Interviewer: The target is phosphoglycolate phosphatase: MSTKASIIFDMDGTLIDSSAAMTNSVNYVRHSLGLEPIGQKYLEYHINQPDQHLPKIFYNTEAYDPDHRALFKEHYMQNSPSMIALYPDVMAMLQLLSQKAHLAIATNASDFFARHMLEKMGILDYFSAIVGANNVAEPKPSPLMVHHLMQLLESEPSKTILVGDSIKDEGAAKNAGIAFIFAGWGYGTSETAERRAGNIHELLALLNTFI

The starting minibinder is: RRAFRNPKYRRFQARTSFRDLRRALEEGAVSLDEAMEALDISESEFERFLAEFEAGPDGISDEAIERLVEAADELFI

Co-folded model of the target and the binder:
């Protein structure tokens, strides 16, 4: 096991602000279906709930239709680069942390998509491992992504911390027996997190006491 | 190229990409022709390629891993 600390980040809502791009592409598909658009805050709320039925919420279907998924993917890949951005100070934070800790991603997106977005944002090379929903049998709040990342980074639970903006991230950390910091600038809320950061500077202060 | 800086992660990525490709083929989400085109190999090479990954991780060449990862990215991004 490495003695170096490991920091696992969620991507969307923690490092990358992507909700506007996501809403835009969901509404593109909704328009093709004759449905009224949904609001960005409505989407943000539902994608962060643990008990949610996204096909019904997004497209009014019982399950995802492959045609709807294909339309979303094509539109999102074409349009999201101009609509996504890093949260303030994320690049500077990663530069500092990469000198002292192993950095990794645990995302409920696919790892293929995550690598693409991290590359577009210029931060891919900071991460030693990326685990997405397609890499595991169960997405967050299951601990499986964290377990894989700890193995890949050769990291002990006591030296591993997860940073995320949702109850799914908090649940994954709890279920894996690791520390958690709630990122308060993203899409979600937390009433139970013991450690909270309102911005990147506060996050760095908390991480520095841990690593 | 840079995707291989962590050897453990590289092999993890290869194994999970192969599982995703095999599942997509079995379920019909990706056709044999689409997979062979993304891998840039012939049908006879494709069967050897699959057998190589089924046999286990220790026998997998770096070239085969790179080809699989690139094909999976193209197919599943």
């Amino acid at each position: 096991m490495s003695t170096k600390a490991s920091i696992i980040f969620d991507m969307d809502g923690t490092l990358i602000d992507s909700s506007a791009a996501m809403t835009n592409s969901v509404n593109y598909v909704r328009h093709s279906l004759g449905l009224e658009p949904i609001g960005q805050k409505y989407l943000e709320y539902h994608i962060n709930q643990p008990d949610q039925h996204l096909p019904k919420i997004f497209y009014n279907t019982e399950a995802y239709d492959p045609d709807h998924r294909a339309l979303f993917k094509e539109h999102y890949m074409q349009n999201s680069p101009s609509m996504i951005a890093l949260y303030p100070d994320v690049m500077a934070m990663l530069q500092l942390l990469s000198q002292k800790a192993h950095l990794a991603i645990a995302t409920n997106a696919s790892d293929f998509f995550a690598r693409h977005m991290l590359e577009k944002m210029g931060i891919l090379d900071y991460f030693s491992a990326i685990v997405g929903a397609n890499n595991v049998a169960e997405p967050k709040p299951s601990p499986l992504m964290v377990h894989h990342l700890m193995q890949l980074l050769e990291s002990e639970p006591s030296k591993t911390i997860l940073v995320g903006d949702s109850i799914k991230d908090e649940g994954a950390a709890k279920n894996a027996g690791i520390a958690f910091i709630f990122a308060g600038w993203g899409y979600g809320t937390s009433e139970t997190a013991e450690r909270r950061a309102g911005n990147i500077h506060e996050l760095l202060a908390l991480l520095n006491t841990f690593i | 190229r840079r995707a291989f800086r962590n050897p453990k992660y590289r092999r993890f990525q290869a194994r999970t990409s192969f599982r995703d490709l095999r599942r997509a083929l079995e379920e019909g989400a990706v056709s044999l022709d689409e997979a062979m085109e993304a891998l840039d190999i012939s049908e006879s090479e494709f069967e050897r390629f699959l057998a190589e990954f089924e046999a286990g991780p220790d026998g997998i060449s770096d070239e085969a891993i790179e080809r699989l990862v690139e094909a999976a990215d193209e197919l599943f991004i």

All structures and outcomes here come from computed predictions, not binding measurements. What does the binder mutation A3F do?

Designer: It is predicted to impair binding severely. Binder loop residue A3 has no stable target contact, and with phenylalanine the binder cannot be placed reliably, so contacts don't explain the loss.

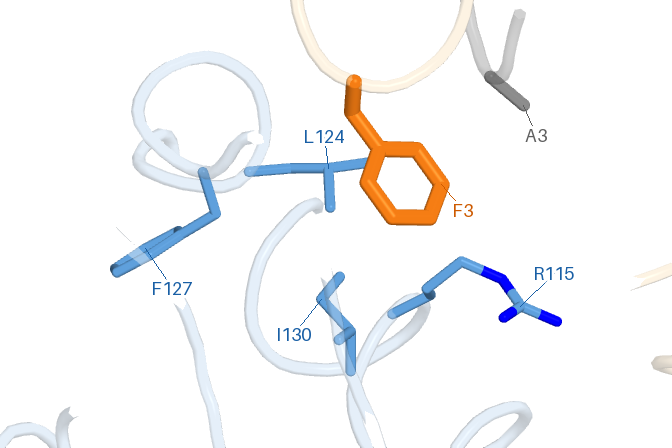
A3F overlaid on the earlier pose, with the old side chain gray, the new one orange, and target R115, L124, F127 and I130 blue. These views use one predicted model apiece and draw its polar contacts as dashes; only those that persist from model to model count as bonds in the text.

Interviewer: What about Q13Y, in the binder's first helix?

Designer: Predicted affinity rises sharply, making this the current lead. Glutamine rests against target R115, while tyrosine also reaches target F112. Binder R2 gains contacts with target D125, F127 and S128, although binder N6, A72 and I77 each lose an interaction. The benefit may therefore reflect a wider resettling of the interface.

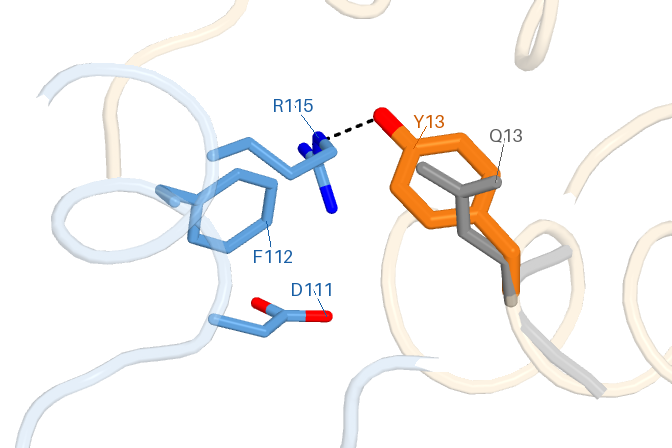
Q13Y with target D111, F112 and R115.

Interviewer: Building on that, how does I77E fare at the binder's tail?

Designer: It is predicted to bind more weakly. Isoleucine lies against target F112, and its backbone hydrogen-bonds to target K73. Glutamate only grazes F112, and binder Y13 and F76 lose packing too. A charge probably suits this greasy patch poorly.

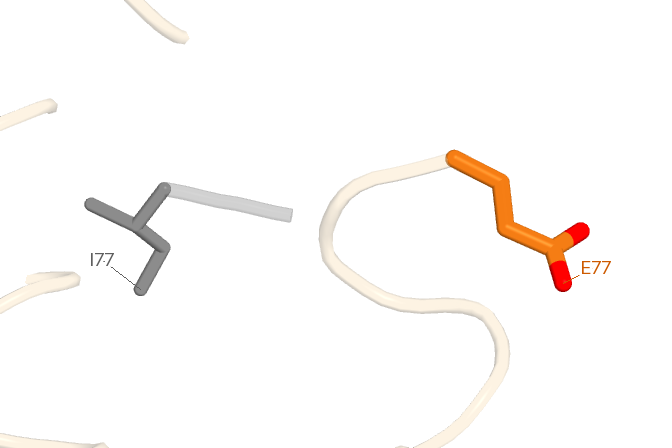
I77E, with the old binder overlaid on the new pose and no target residue near enough to draw.

Interviewer: And Y13W/S17T/I77V?

Designer: The calculation disfavors it. In the first helix, tryptophan only skims target D111, F112 and R115, while threonine keeps serine's contact with F112. Valine gives up isoleucine's contacts with target K73 and F112. Binder D73 gains a salt bridge to target R115, but no mutation's effect is isolated.

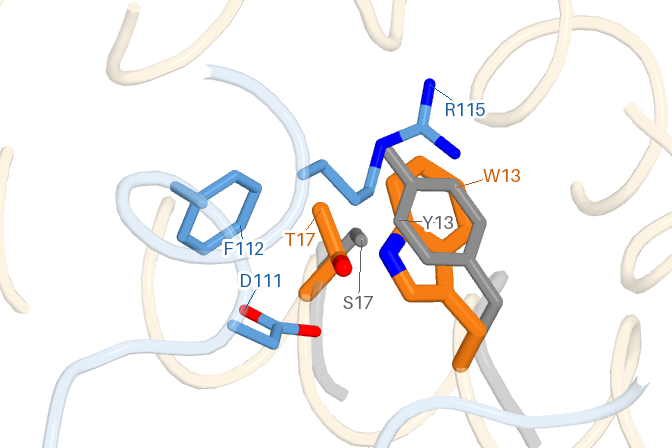
Y13W/S17T with target D111, F112 and R115.

Interviewer: What does A3F do on the current lead?

Designer: It is predicted to diminish binding. Here alanine forms a backbone-to-backbone hydrogen bond with target F127. Phenylalanine adds contacts with target R115, L124 and I130 but loses that bond, suggesting that its bulk displaces the backbone.

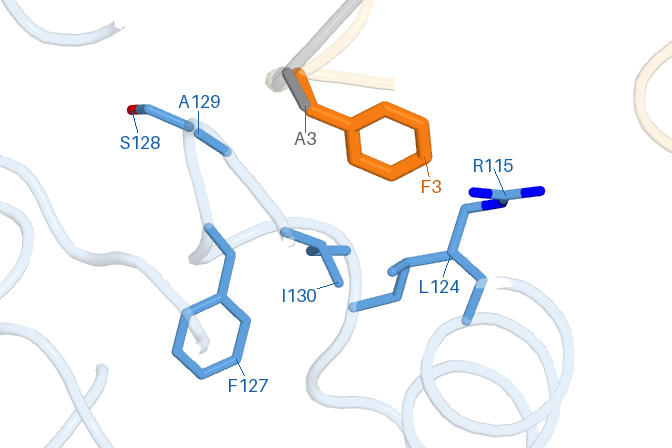
A3F with target R115, L124, F127, S128, A129 and I130.

Interviewer: And the pair A3F/K8R?

Designer: Predicted affinity falls steeply. Arginine, in the first helix, keeps lysine's salt bridge to target E154 and adds packing there and on target L152. Phenylalanine again loses the backbone bond, while binder R2 leaves target F127 and S128, and binder R19 loses its hydrogen bond to target N134. This round doesn't show how K8R behaves alone.

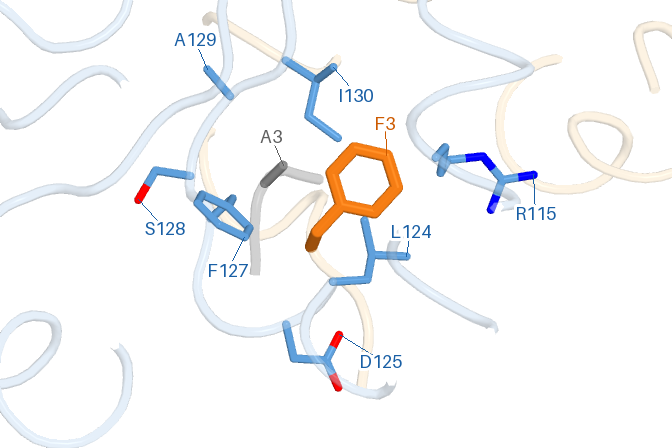
A3F with target R115, L124, D125 and F127 through I130.

Interviewer: What happens with N6F, in the binder's opening loop?

Designer: It is predicted to impair binding. Asparagine hydrogen-bonds to the backbone of target L152, whereas phenylalanine lies against target H102, S128 and L153. That packing apparently cannot replace the polar link.

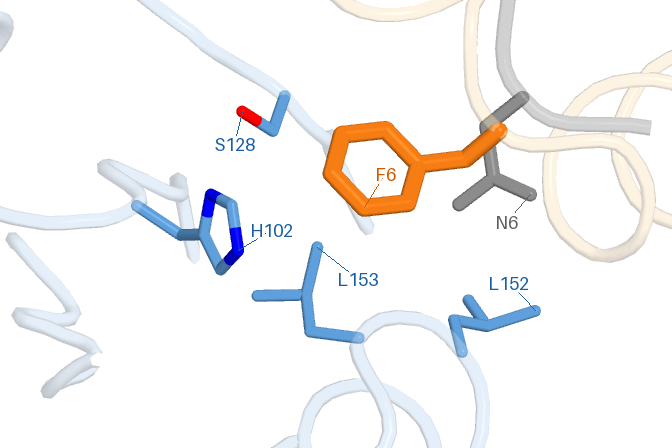
N6F with target H102, S128, L152 and L153.

Interviewer: How about Y9E/F76Y?

Designer: The calculation strongly disfavors it. Binder Y9, in the first helix, covers target A129 and I130 and hydrogen-bonds to the I130 backbone. In the tail, binder F76 meets target K73, M77 and H116. The variant has no trustworthy placement. Trading Y9's ring for a charge is the more drastic change, but either mutation could contribute.

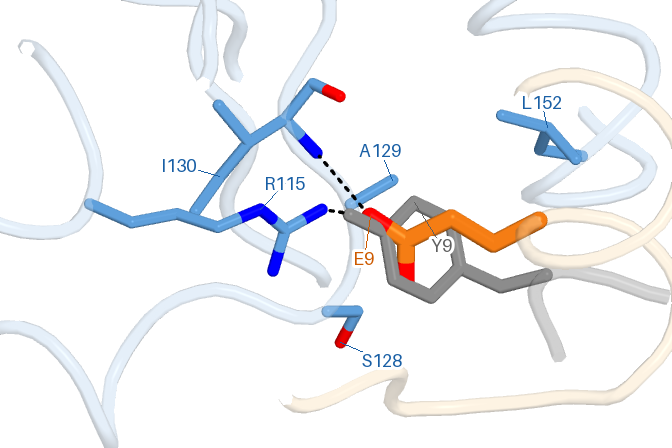
Y9E with target R115, S128, A129, I130 and L152.

Interviewer: And A72Y/F76A?

Designer: This variant is predicted to bind more weakly. Tyrosine, in the fourth helix, settles against target R115, which alanine hardly reaches. However, trimming binder F76 removes its contacts, and binder Y13 leaves target F112. The added ring seemingly doesn't compensate for the missing one.

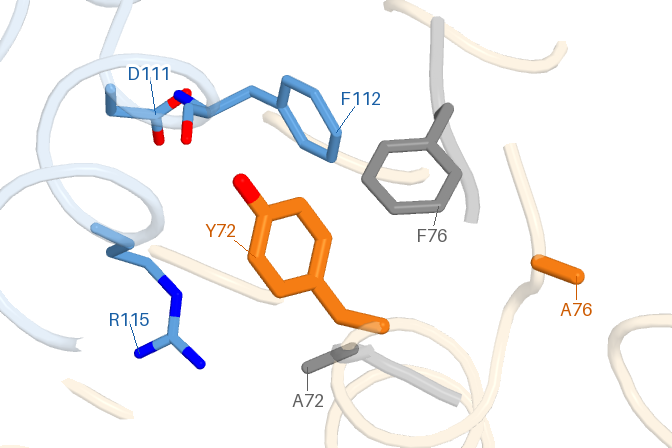
A72Y/F76A with target D111, F112 and R115, the old binder overlaid on the new pose.

Interviewer: What does R2V do in the opening loop?

Designer: Predicted affinity is about the same, so the current lead still carries only Q13Y. Valine rests on target D125, giving up arginine's hydrogen bond to that backbone and its packing against target F127 and S128. Binder Y13 also leaves target F112, so these contacts appear dispensable.

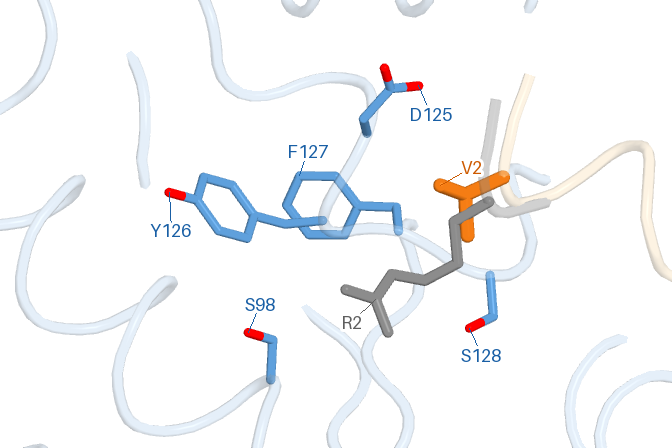
R2V with target S98, D125, Y126, F127 and S128.

Interviewer: How does R2D/F12Q/I77W fare?

Designer: Predicted affinity falls sharply, and the variant's position on the target is uncertain. In the current lead, binder F12, in the first helix, nestles among target V131, N135, H148 and L152. Polar glutamine may fill that site poorly, but the mutations at either end of the binder could also matter.

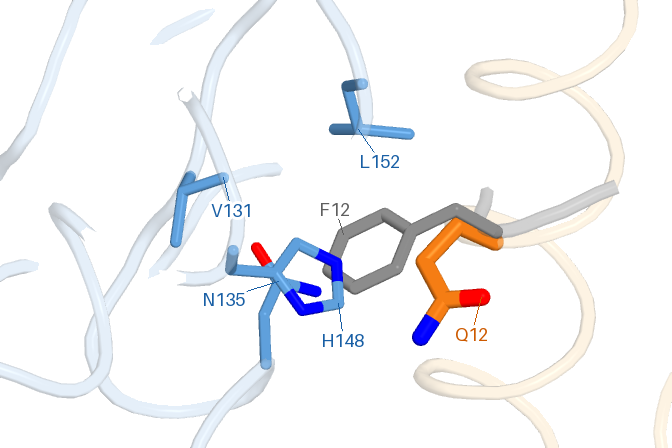
F12Q with target V131, N135, H148 and L152.

Interviewer: What about R1P/K8R/A29V?

Designer: It is predicted to boost binding and becomes the current lead. Proline keeps the terminal contact with target L124 but loses salt bridges to target E119 and D125. Binder R8 retains the bridge to target E154 and adds packing on it and L152. Binder V29, in a loop, brushes target P66, while binder Y13 leaves target F112. Extra nonpolar contact may help, though the credit belongs to the whole set.

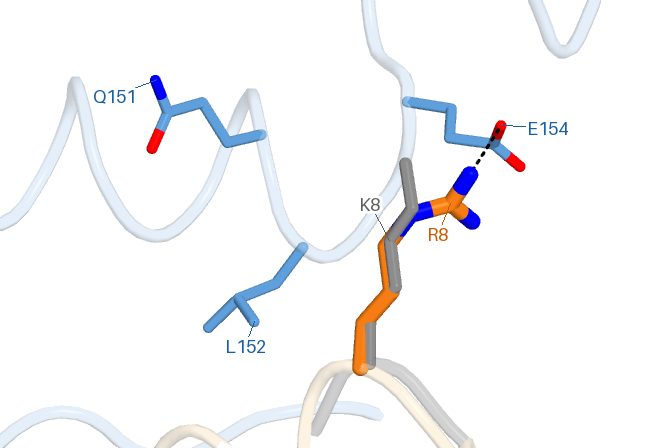
K8R with target Q151, L152 and E154.

Interviewer: On that design, what does A3F/E37A/E74R do?

Designer: It is predicted to diminish binding greatly. Neither binder position 37, in the second helix, nor 74, in the tail, holds the target before or after. Phenylalanine again loses the backbone bond to target F127, and binder R2 loses packing. Earlier rounds make A3F the likeliest cause.

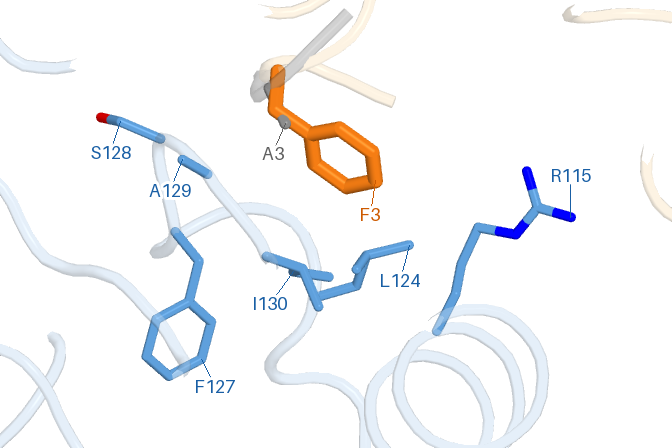
A3F with target R115, L124 and F127 through I130.

Interviewer: And D20N/E74R?

Designer: The pair is predicted to improve binding and becomes the current lead. In the first helix, aspartate hydrogen-bonds to target N134; asparagine bonds to that residue's backbone, perhaps because its amide can donate a hydrogen bond. Binder R74 just brushes target F112, while binder R2 and Y9 gain packing on target D125 and L152, respectively. Neither mutation is isolated.

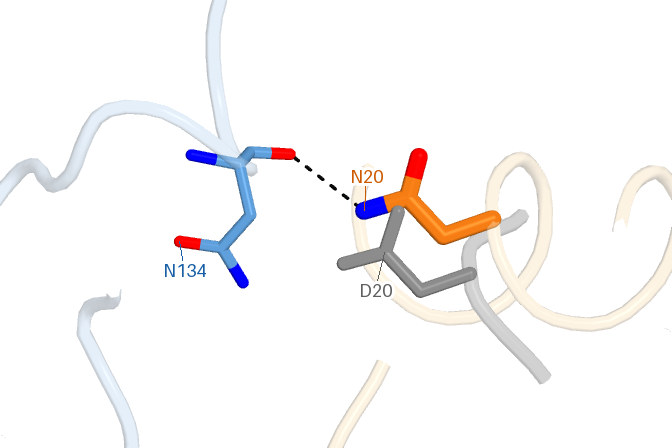
D20N with target N134.

Interviewer: What does R2L do?

Designer: Predicted affinity is essentially unchanged, so arginine stays. Leucine loses the hydrogen bond to target D125's backbone but keeps its own backbone bond to D125 and the packing against target D125, F127 and S128.

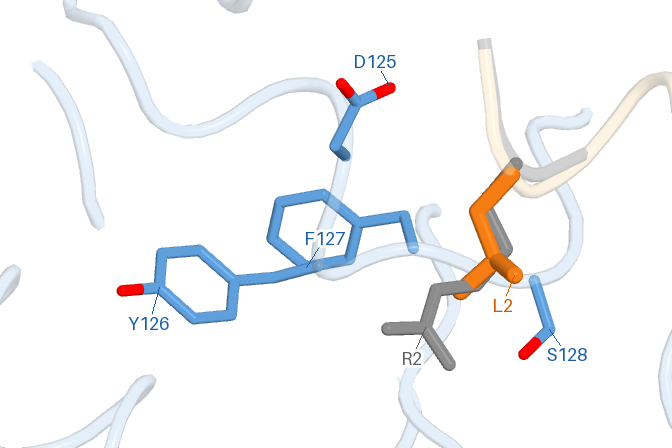
R2L with target D125, Y126, F127 and S128.

Interviewer: Which design is best overall?

Designer: R1P/K8R/Q13Y/D20N/A29V/E74R, which is predicted to bind far more tightly than the start: PRAFRNPRYRRFYARTSFRNLRRALEEGVVSLDEAMEALDISESEFERFLAEFEAGPDGISDEAIERLVEAADRLFI

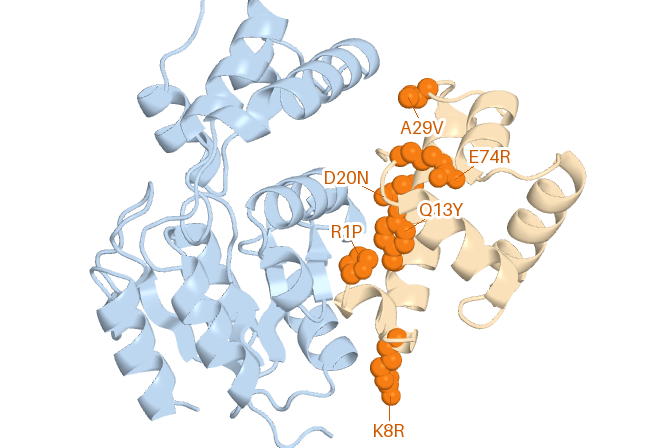
The final complex, with the target pale blue, the binder pale orange and mutated side chains as orange spheres.

Interviewer: What does this target want from a binder?

Designer: The predictions favor a small residue at binder position 3, pairing backbones with target F127, and asparagine at 6, while position 2 tolerates valine or leucine. Along the binder's first helix, they favor aromatic Y9, F12 and Y13, a positive charge at 8 facing target E154, and polar T16 and N20 beside target N135 and N134. In the tail, they favor hydrophobic F76 and I77. They argue against phenylalanine at 3 or 6 and glutamate at 77 and, less certainly, against removing the rings at 9, 12 or 76.